# Designing a nanobody against a DUF2188 domain-containing protein

The target is a DUF2188 domain-containing protein from Cryobacterium glaciale: MATGDISTYNEDGTWKSAVEGSSRAAHVGGTKAEQQAIGKDLAKGRRVEHTVRNLNGQIAQKNSYGNDAYPPAG

The starting binder is a nanobody (VHH): DVQLVESGGGLVQAGGSLGLSCAASGTLYNIEIMGWYRQAPGKQREMVATSTSSGNIFYADSAKGRFTISRDNAKNTVYLQMNSLKPEDTAVYYCNYLDLNRYGEFETYWGQGTQVTVSS

Backbone model:
Amino acid sequence: MATGDISTYNEDGTWKSAVEGSSRAAHVGGTKAEQQAIGKDLAKGRRVEHTVRNLNGQIAQKNSYGNDAYPPAG
Amino acid sequence: DVQLVESGGGLVQAGGSLGLSCAASGTLYNIEIMGWYRQAPGKQREMVATSTSSGNIFYADSAKGRFTISRDNAKNTVYLQMNSLKPEDTAVYYCNYLDLNRYGEFETYWGQGTQVTVSS
């Protein structure tokens, strides 16, 4: 399990983004689209994966912002 | 070490306006989120407005069209302009910062809150 990845999910009708493995959300509120965008920003800042989950908990979207695999070739 | 202090709250008549500000003291490294929440008596704290470091801005449905969030990154300060206030906006308003510290970890800070009371 990669500590530091960001998950955006719905808990009891509320959209949240959290660091996976944390018991506390990093950010809470808004619509799915709004919280997904917030979670994306957090994942980019940490250079980790961002997983967006549907209401049933299944992965709807997964994006990596981790490493630019290599510096641009120039 | 980091302390957030809200100001600008008060009593205002319905239809009026208030401007809130939140200033940070202490060392912050890369503030990913500056935002405003509110909590009315007997209710859970709810998001009102959020500004991200990439420039995205989000409002709760109850605030859209009436509230405007803005930020001054040089001063680590966030603002909330509240127009067309309604009695339902009565709450303690909290600012909230999410900072990415020098160790690459998120740290969350909350202010102590400022009371906004909207009379009918």

The site combines a helical face of the target (Glu34, Ala37, Ile38, Asp41, Leu42, Gly45 and Arg46) with strand residues Ile6, Val19, Ala26 and His27 and loop residues Gly29 and Gly30. The nanobody meets it with framework residues and its binding loops, CDR1, CDR2 and CDR3. Numbering runs sequentially along each chain and follows no antibody scheme.

Every structure and every change in binding described here is a computed prediction, untested by experiment. Each variant is compared with the parent sequence, meaning the best design so far.

## CDR3 and CDR2 on the strand and helix

Does the L98I variant represent an improvement in binding to the target? No, it is a predicted regression. The binder's Leu98, in CDR3, rests against the target's Ala26 and Leu42. Isoleucine meets His27 instead, while the binder's Leu100 gains contact with Arg46. Both side chains are hydrophobic and equal in size, so the likely problem is shape: isoleucine branches closer to the backbone.

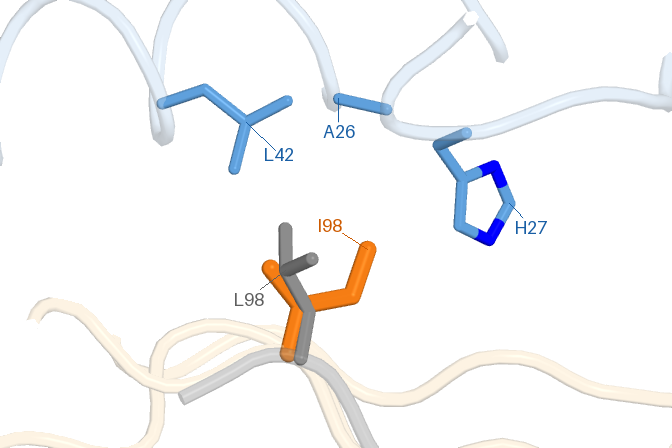
L98I is shown with the target's Ala26, His27 and Leu42, with the old side chain in gray, the new one in orange and target residues in blue. The close-ups each come from a single predicted structure, whose polar contacts are dashed; the text goes by what most predictions agree on, which may be fewer bonds.

Is the F58N variant a stronger binder than the parent sequence? No, it is predicted to be far weaker. Phe58, in CDR2, lays its ring across the target's Glu34, Ala37 and Ile38. With asparagine there, the binder cannot be reliably placed on the target. A small polar amide probably cannot replace that broad nonpolar surface.

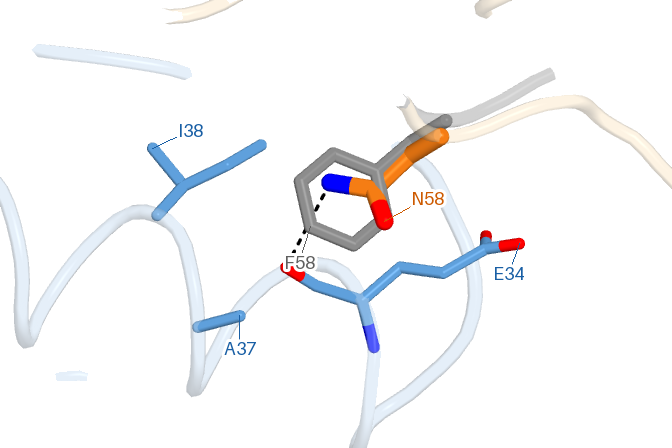
F58N is shown with the target's Glu34, Ala37 and Ile38.

True or false: N56Y would cost the binder some of its binding to the target. True, binding is predicted to fall. Asn56, in CDR2, hydrogen-bonds to the target's Asp41. Tyrosine gives up that bond and leans on Ala37, and the binder's Thr50 loses contact with Ile38. The bulky ring may fit too poorly to repay those losses.

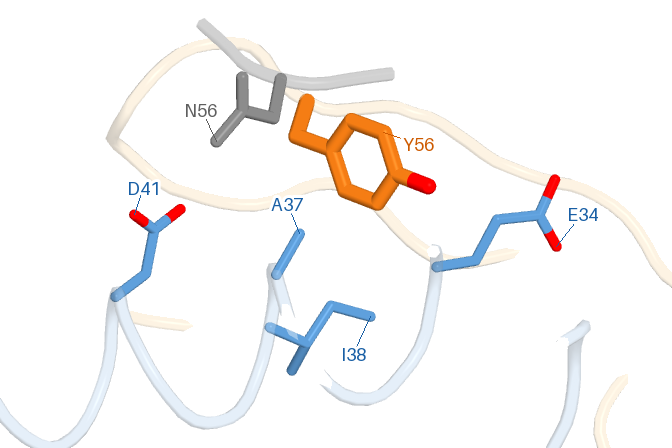
N56Y is shown with the target's Glu34, Ala37, Ile38 and Asp41.

Does Y59F improve binding to the target? No, predicted binding is about the same, and the edit is not kept. CDR2 residue 59 only grazes the target's Glu34, whether it is tyrosine or phenylalanine. The hydroxyl apparently adds little at this edge of the interface.

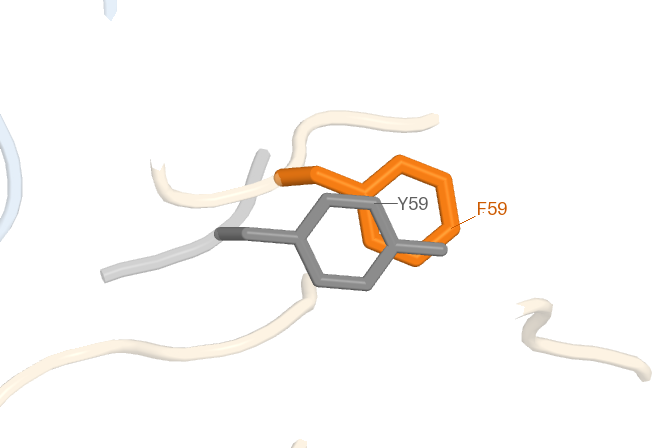
Y59F is shown alone, with no target residue close enough to be drawn.

## CDR2 along Ile38 and Asp41

Is T50S/S54I/F106W a stronger binder than the parent sequence? No, it is predicted to be weaker. In the parent's CDR2, Thr50 hydrogen-bonds to the target's His27 and touches Ile38, while Ser54 hydrogen-bonds to Asp41. Phe106, in CDR3, lies against Val19, Leu42 and Arg46. The edits remove a methyl group, replace a bonding hydroxyl and enlarge a ring. Any of these could matter, and the variant's position on the target is too uncertain to tell which.

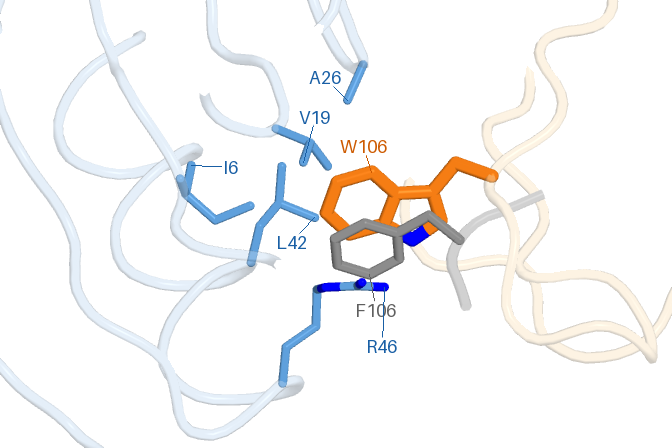
F106W is shown with the target's Ile6, Val19, Ala26, Leu42 and Arg46.

True or false: T50S/T52K/Y59K would weaken binding. True, a large loss is predicted, and no dependable binding arrangement emerges. Besides trimming Thr50 and charging the peripheral position 59, this variant replaces Thr52, another CDR2 residue that hydrogen-bonds to the target's Asp41. Lysine could in principle pair with aspartate, but it may be too long for so close an approach. Its share of the loss cannot be separated from the others.

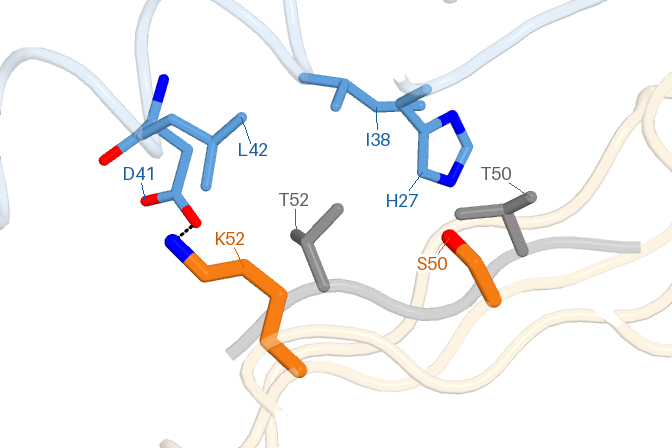
T50S and T52K are shown with the target's His27, Ile38, Asp41 and Leu42.

Does N56R/F58K/G104E represent an improvement in binding? No, it is a large predicted regression, again without a trustworthy placement. The edits put charges where the binder's Asn56 bonds to Asp41, where Phe58 covers the helix, and where the backbone of CDR3's Gly104 bonds to Arg46. Each new charge is opposite to a nearby one on the target, but this does not seem to make up for a poor fit. Losing the Phe58 ring is a plausible cause, given F58N.

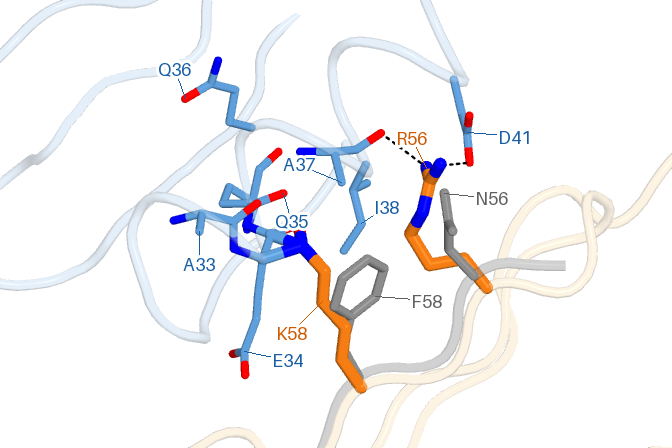
F58K and N56R are shown with target residues including Glu34, Ala37, Ile38 and Asp41.

Is S54T/N56F/F58Y stronger than the parent sequence? No, it is modelled as weaker. The binder's Thr54 keeps the hydrogen bond to the target's Asp41 and nestles against it. Phe56 trades its predecessor's Asp41 bond for contact with Ala37, much as tyrosine did. Tyr58 retains Glu34 but loses Ala37 and Ile38. Either aromatic substitution could account for the decline.

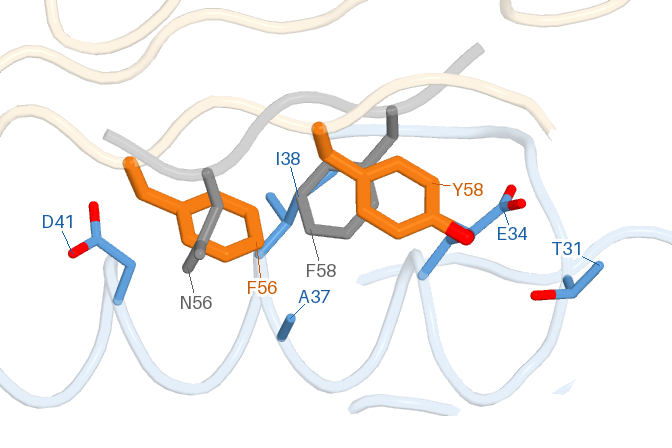
F58Y and N56F are shown with the target's Thr31, Glu34, Ala37, Ile38 and Asp41.

## CDR1 and CDR2 around Asp41 and Leu42

True or false: E32I/I33V/N56I would cost the binder some of its binding. False; it is predicted to gain binding, and this variant becomes the parent sequence. In CDR1, Glu32 only skims the target's Asp41, Leu42 and Gly45, whereas Ile32 settles against Asp41 and Leu42. Val33 keeps the His27 contact of Ile33 but lets go of Leu42. In CDR2, Ile56 exchanges the Asp41 hydrogen bond for contact with Ala37, so that bond is evidently dispensable.

The binder's CDR3 also gains contacts: Leu98 with His27, Leu100 with Arg46 and Phe106 with Ile6. In its framework, Tyr37 loses hydrogen bonds to His27 and the Val28 backbone, and Met47 leaves Gly29. Replacing a negative charge near Asp41 with a group that can cover Leu42 is an attractive explanation, but no single edit can be credited.

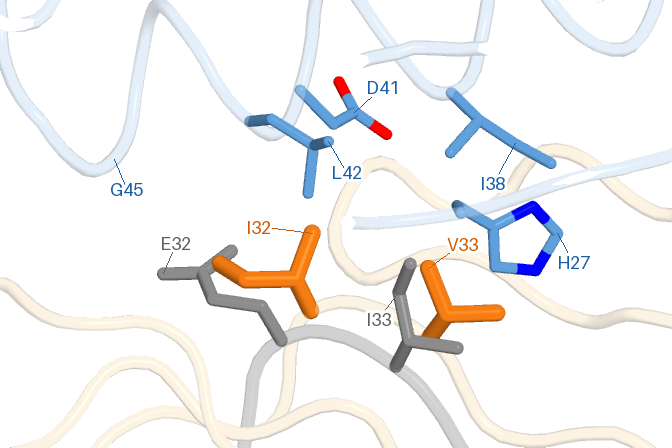
I33V and E32I are shown with the target's His27, Ile38, Asp41, Leu42 and Gly45.

Does I32V improve binding to the target? No, the prediction is a large regression. Where the binder's Ile32 presses on Asp41 and Leu42, valine only brushes Leu42. The binder's Tyr37 regains its bond to His27, while Leu98 loses contact with that residue. Valine is just one carbon smaller, which suggests that position 32 needs reach as well as hydrophobicity.

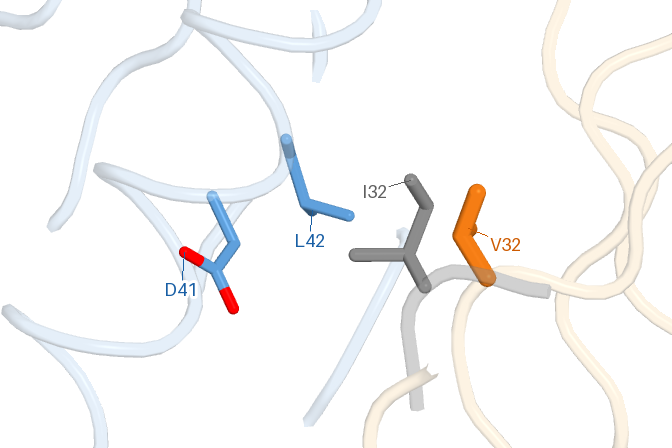
I32V is shown with the target's Asp41 and Leu42.

Is V33Q a stronger binder than the parent sequence? No, it is expected to be far weaker. The binder's Val33 sits against the target's His27, and with glutamine the complex cannot be modelled with confidence. A longer, polar side chain probably suits this spot poorly, since a buried amide needs hydrogen-bonding partners.

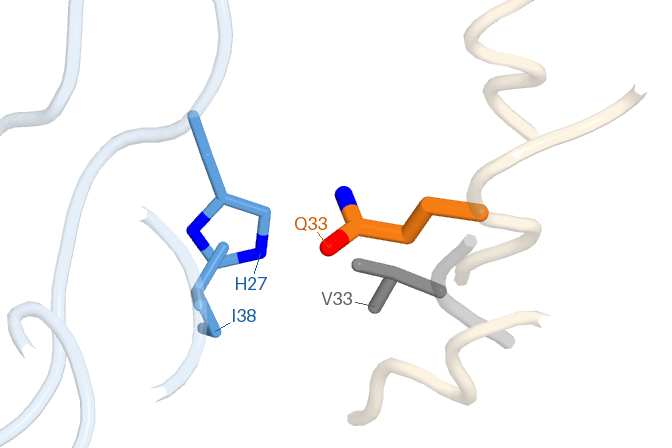
V33Q is shown with the target's His27 and Ile38.

True or false: T52G would weaken binding. False; binding is predicted to strengthen, and the edit joins the parent sequence. The binder's Thr52 hydrogen-bonds to the target's Asp41, while glycine makes only glancing contact with Ile38 and Asp41. However, the backbones of neighboring Ser53 and Ser54 now bond to Asp41, and Val33 reaches Ile38. In CDR3, Leu98 loses His27 and Leu42, and Phe106 loses a contact with Ala26. Removing the side chain plausibly gives CDR2 the room and flexibility to hold the aspartate with its backbone.

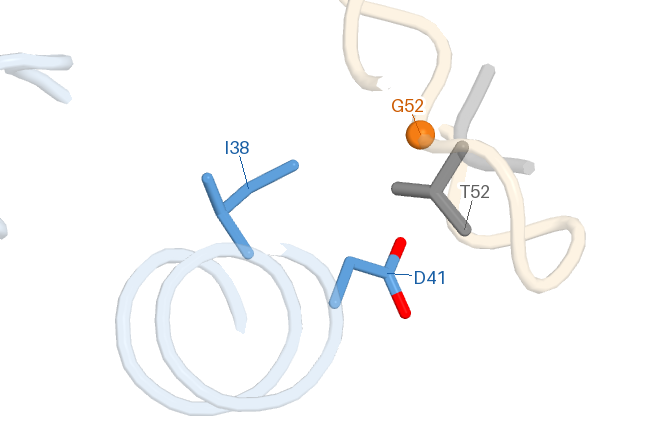
T52G is shown with the target's Ile38 and Asp41.

## The two ends of the helix

Does I56V/F58R/L100N represent an improvement in binding? No, it is a large predicted regression, with no reliable placement. In the parent sequence, Ile56 touches the target's Ala37, Phe58 covers Gly30, Glu34 and Ile38, and CDR3's Leu100 lies against Gly45 and Arg46. The edits shrink or polarize nonpolar contacts at both ends of the helix, so the cause cannot be pinned on one.

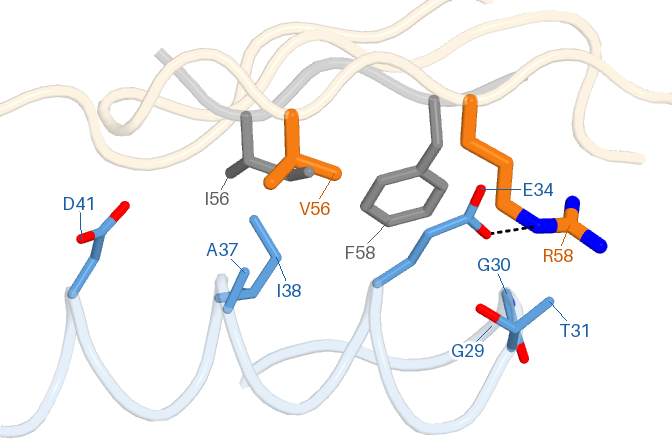
F58R and I56V are shown with target residues including Gly30, Glu34, Ala37 and Ile38.

Is T50V/I56M/L100W stronger than the parent sequence? No, it is predicted to be far weaker. Valine removes the hydroxyl of the binder's Thr50 beside the target's His27, methionine puts a longer chain by Ala37, and tryptophan adds bulk by Gly45 and Arg46. All are hydrophobic, so that property alone does not appear to suffice. The binding arrangement is too uncertain for contacts to explain the loss.

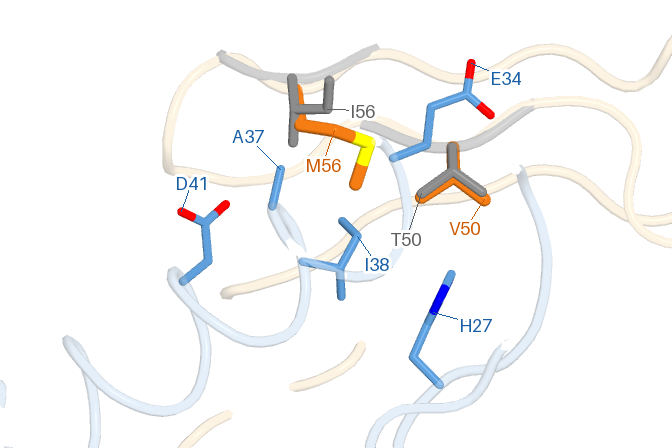
I56M and T50V are shown with the target's His27, Glu34, Ala37, Ile38 and Asp41, with the variant laid onto the parent's pose.

True or false: F58W would cost the binder some of its binding. True, and the computed loss is large. Tryptophan keeps the target's Glu34 and picks up Ala33, but loses phenylalanine's contacts with Gly30 and Ile38. The larger ring system seems unable to sit in the same place, so being aromatic is not enough here.

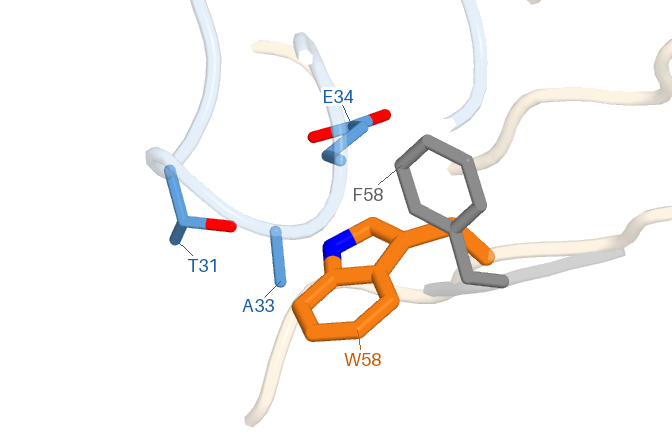
F58W is shown with the target's Thr31, Ala33 and Glu34, with the parent binder laid onto the new pose.

Does F106L improve binding to the target? No, it is a predicted regression. The binder's Phe106 spans the target's Ile6, Val19, Leu42 and Arg46, while leucine reaches only Leu42 and Arg46. The binder's Met47 regains Gly29 and Thr50 bonds to His27, without making up the difference. The ring's breadth is probably what lets it bridge the helix and strands.

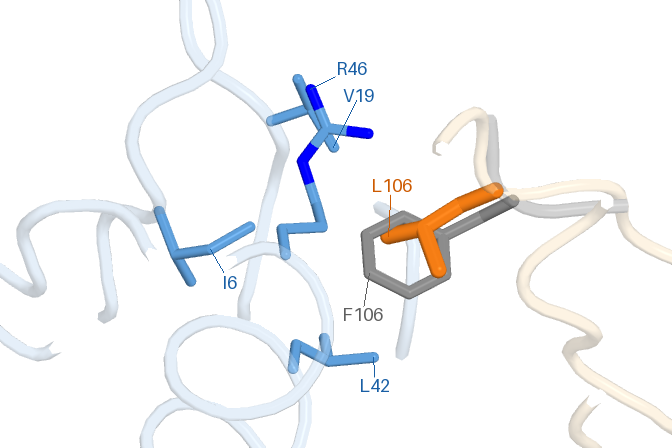
F106L is shown with the target's Ile6, Val19, Leu42 and Arg46.

Is F58Y/L98I/G104W a stronger binder than the parent sequence? No, it is modelled as far weaker, and the binder shifts on the target. Tyr58 keeps Glu34 but loses Gly30 and Ile38, and Ile98 moves from Ala26 to His27 and Leu42. Trp104 preserves the backbone bond to Arg46 and lies against Arg46 and Tyr70.

The binder's framework gains contacts, Tyr37 with His27 and Met47 with Glu34. Meanwhile Val33 loses Ile38, and the Ser53 and Ser54 backbones release Asp41. Undoing the arrangement gained with T52G may explain much of the loss, though which edit drives the shift is unclear.

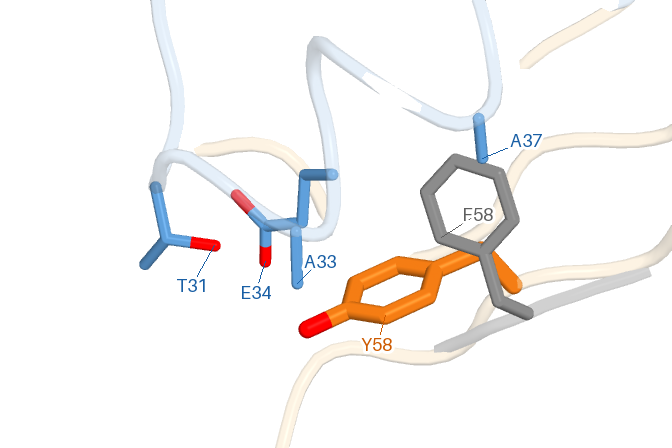
F58Y is shown with the target's Thr31, Ala33, Glu34 and Ala37, with the parent binder laid onto the new pose.

## What this target wants from a binder

The best design overall carries E32I/I33V/T52G/N56I. It is predicted to bind far better than the starting nanobody, with moderate confidence in the modelled interface.

Its sequence is: DVQLVESGGGLVQAGGSLGLSCAASGTLYNIIVMGWYRQAPGKQREMVATSGSSGIIFYADSAKGRFTISRDNAKNTVYLQMNSLKPEDTAVYYCNYLDLNRYGEFETYWGQGTQVTVSS

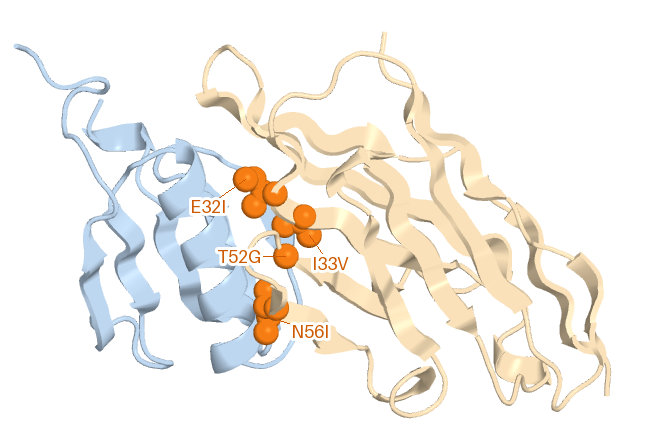
The whole final complex is shown with the target in pale blue, the binder in pale orange and the side chains that differ from the start as orange spheres.

The predictions favor closely fitted nonpolar side chains along the target's helix and adjoining strands. Binder position 32 wants the reach of isoleucine against Asp41 and Leu42, and position 33 a compact hydrophobic group by His27 and Ile38. Phenylalanine is preferred at 58, over Gly30, Glu34 and Ile38, and at 106, bridging Ile6, Val19, Leu42 and Arg46. Leucine is favored over isoleucine at 98, beside Ala26. The binder's Thr50, Ile56 and Leu100 complete the surface, though their individual contributions are untested.

The favored polar contacts come largely from the binder's backbone. Glycine at 52 appears to let Ser53 and Ser54 hold the target's Asp41, while Gly104 bonds to Arg46.

The predictions argue against shortening Ile32, putting glutamine at 33, placing an aromatic ring at 56, or replacing either key phenylalanine, even with a similar residue. Charges added opposite the target's own appear only in combinations that fare poorly. On this surface, the modelled gains seem to depend on exact shape more than on added bulk or charge.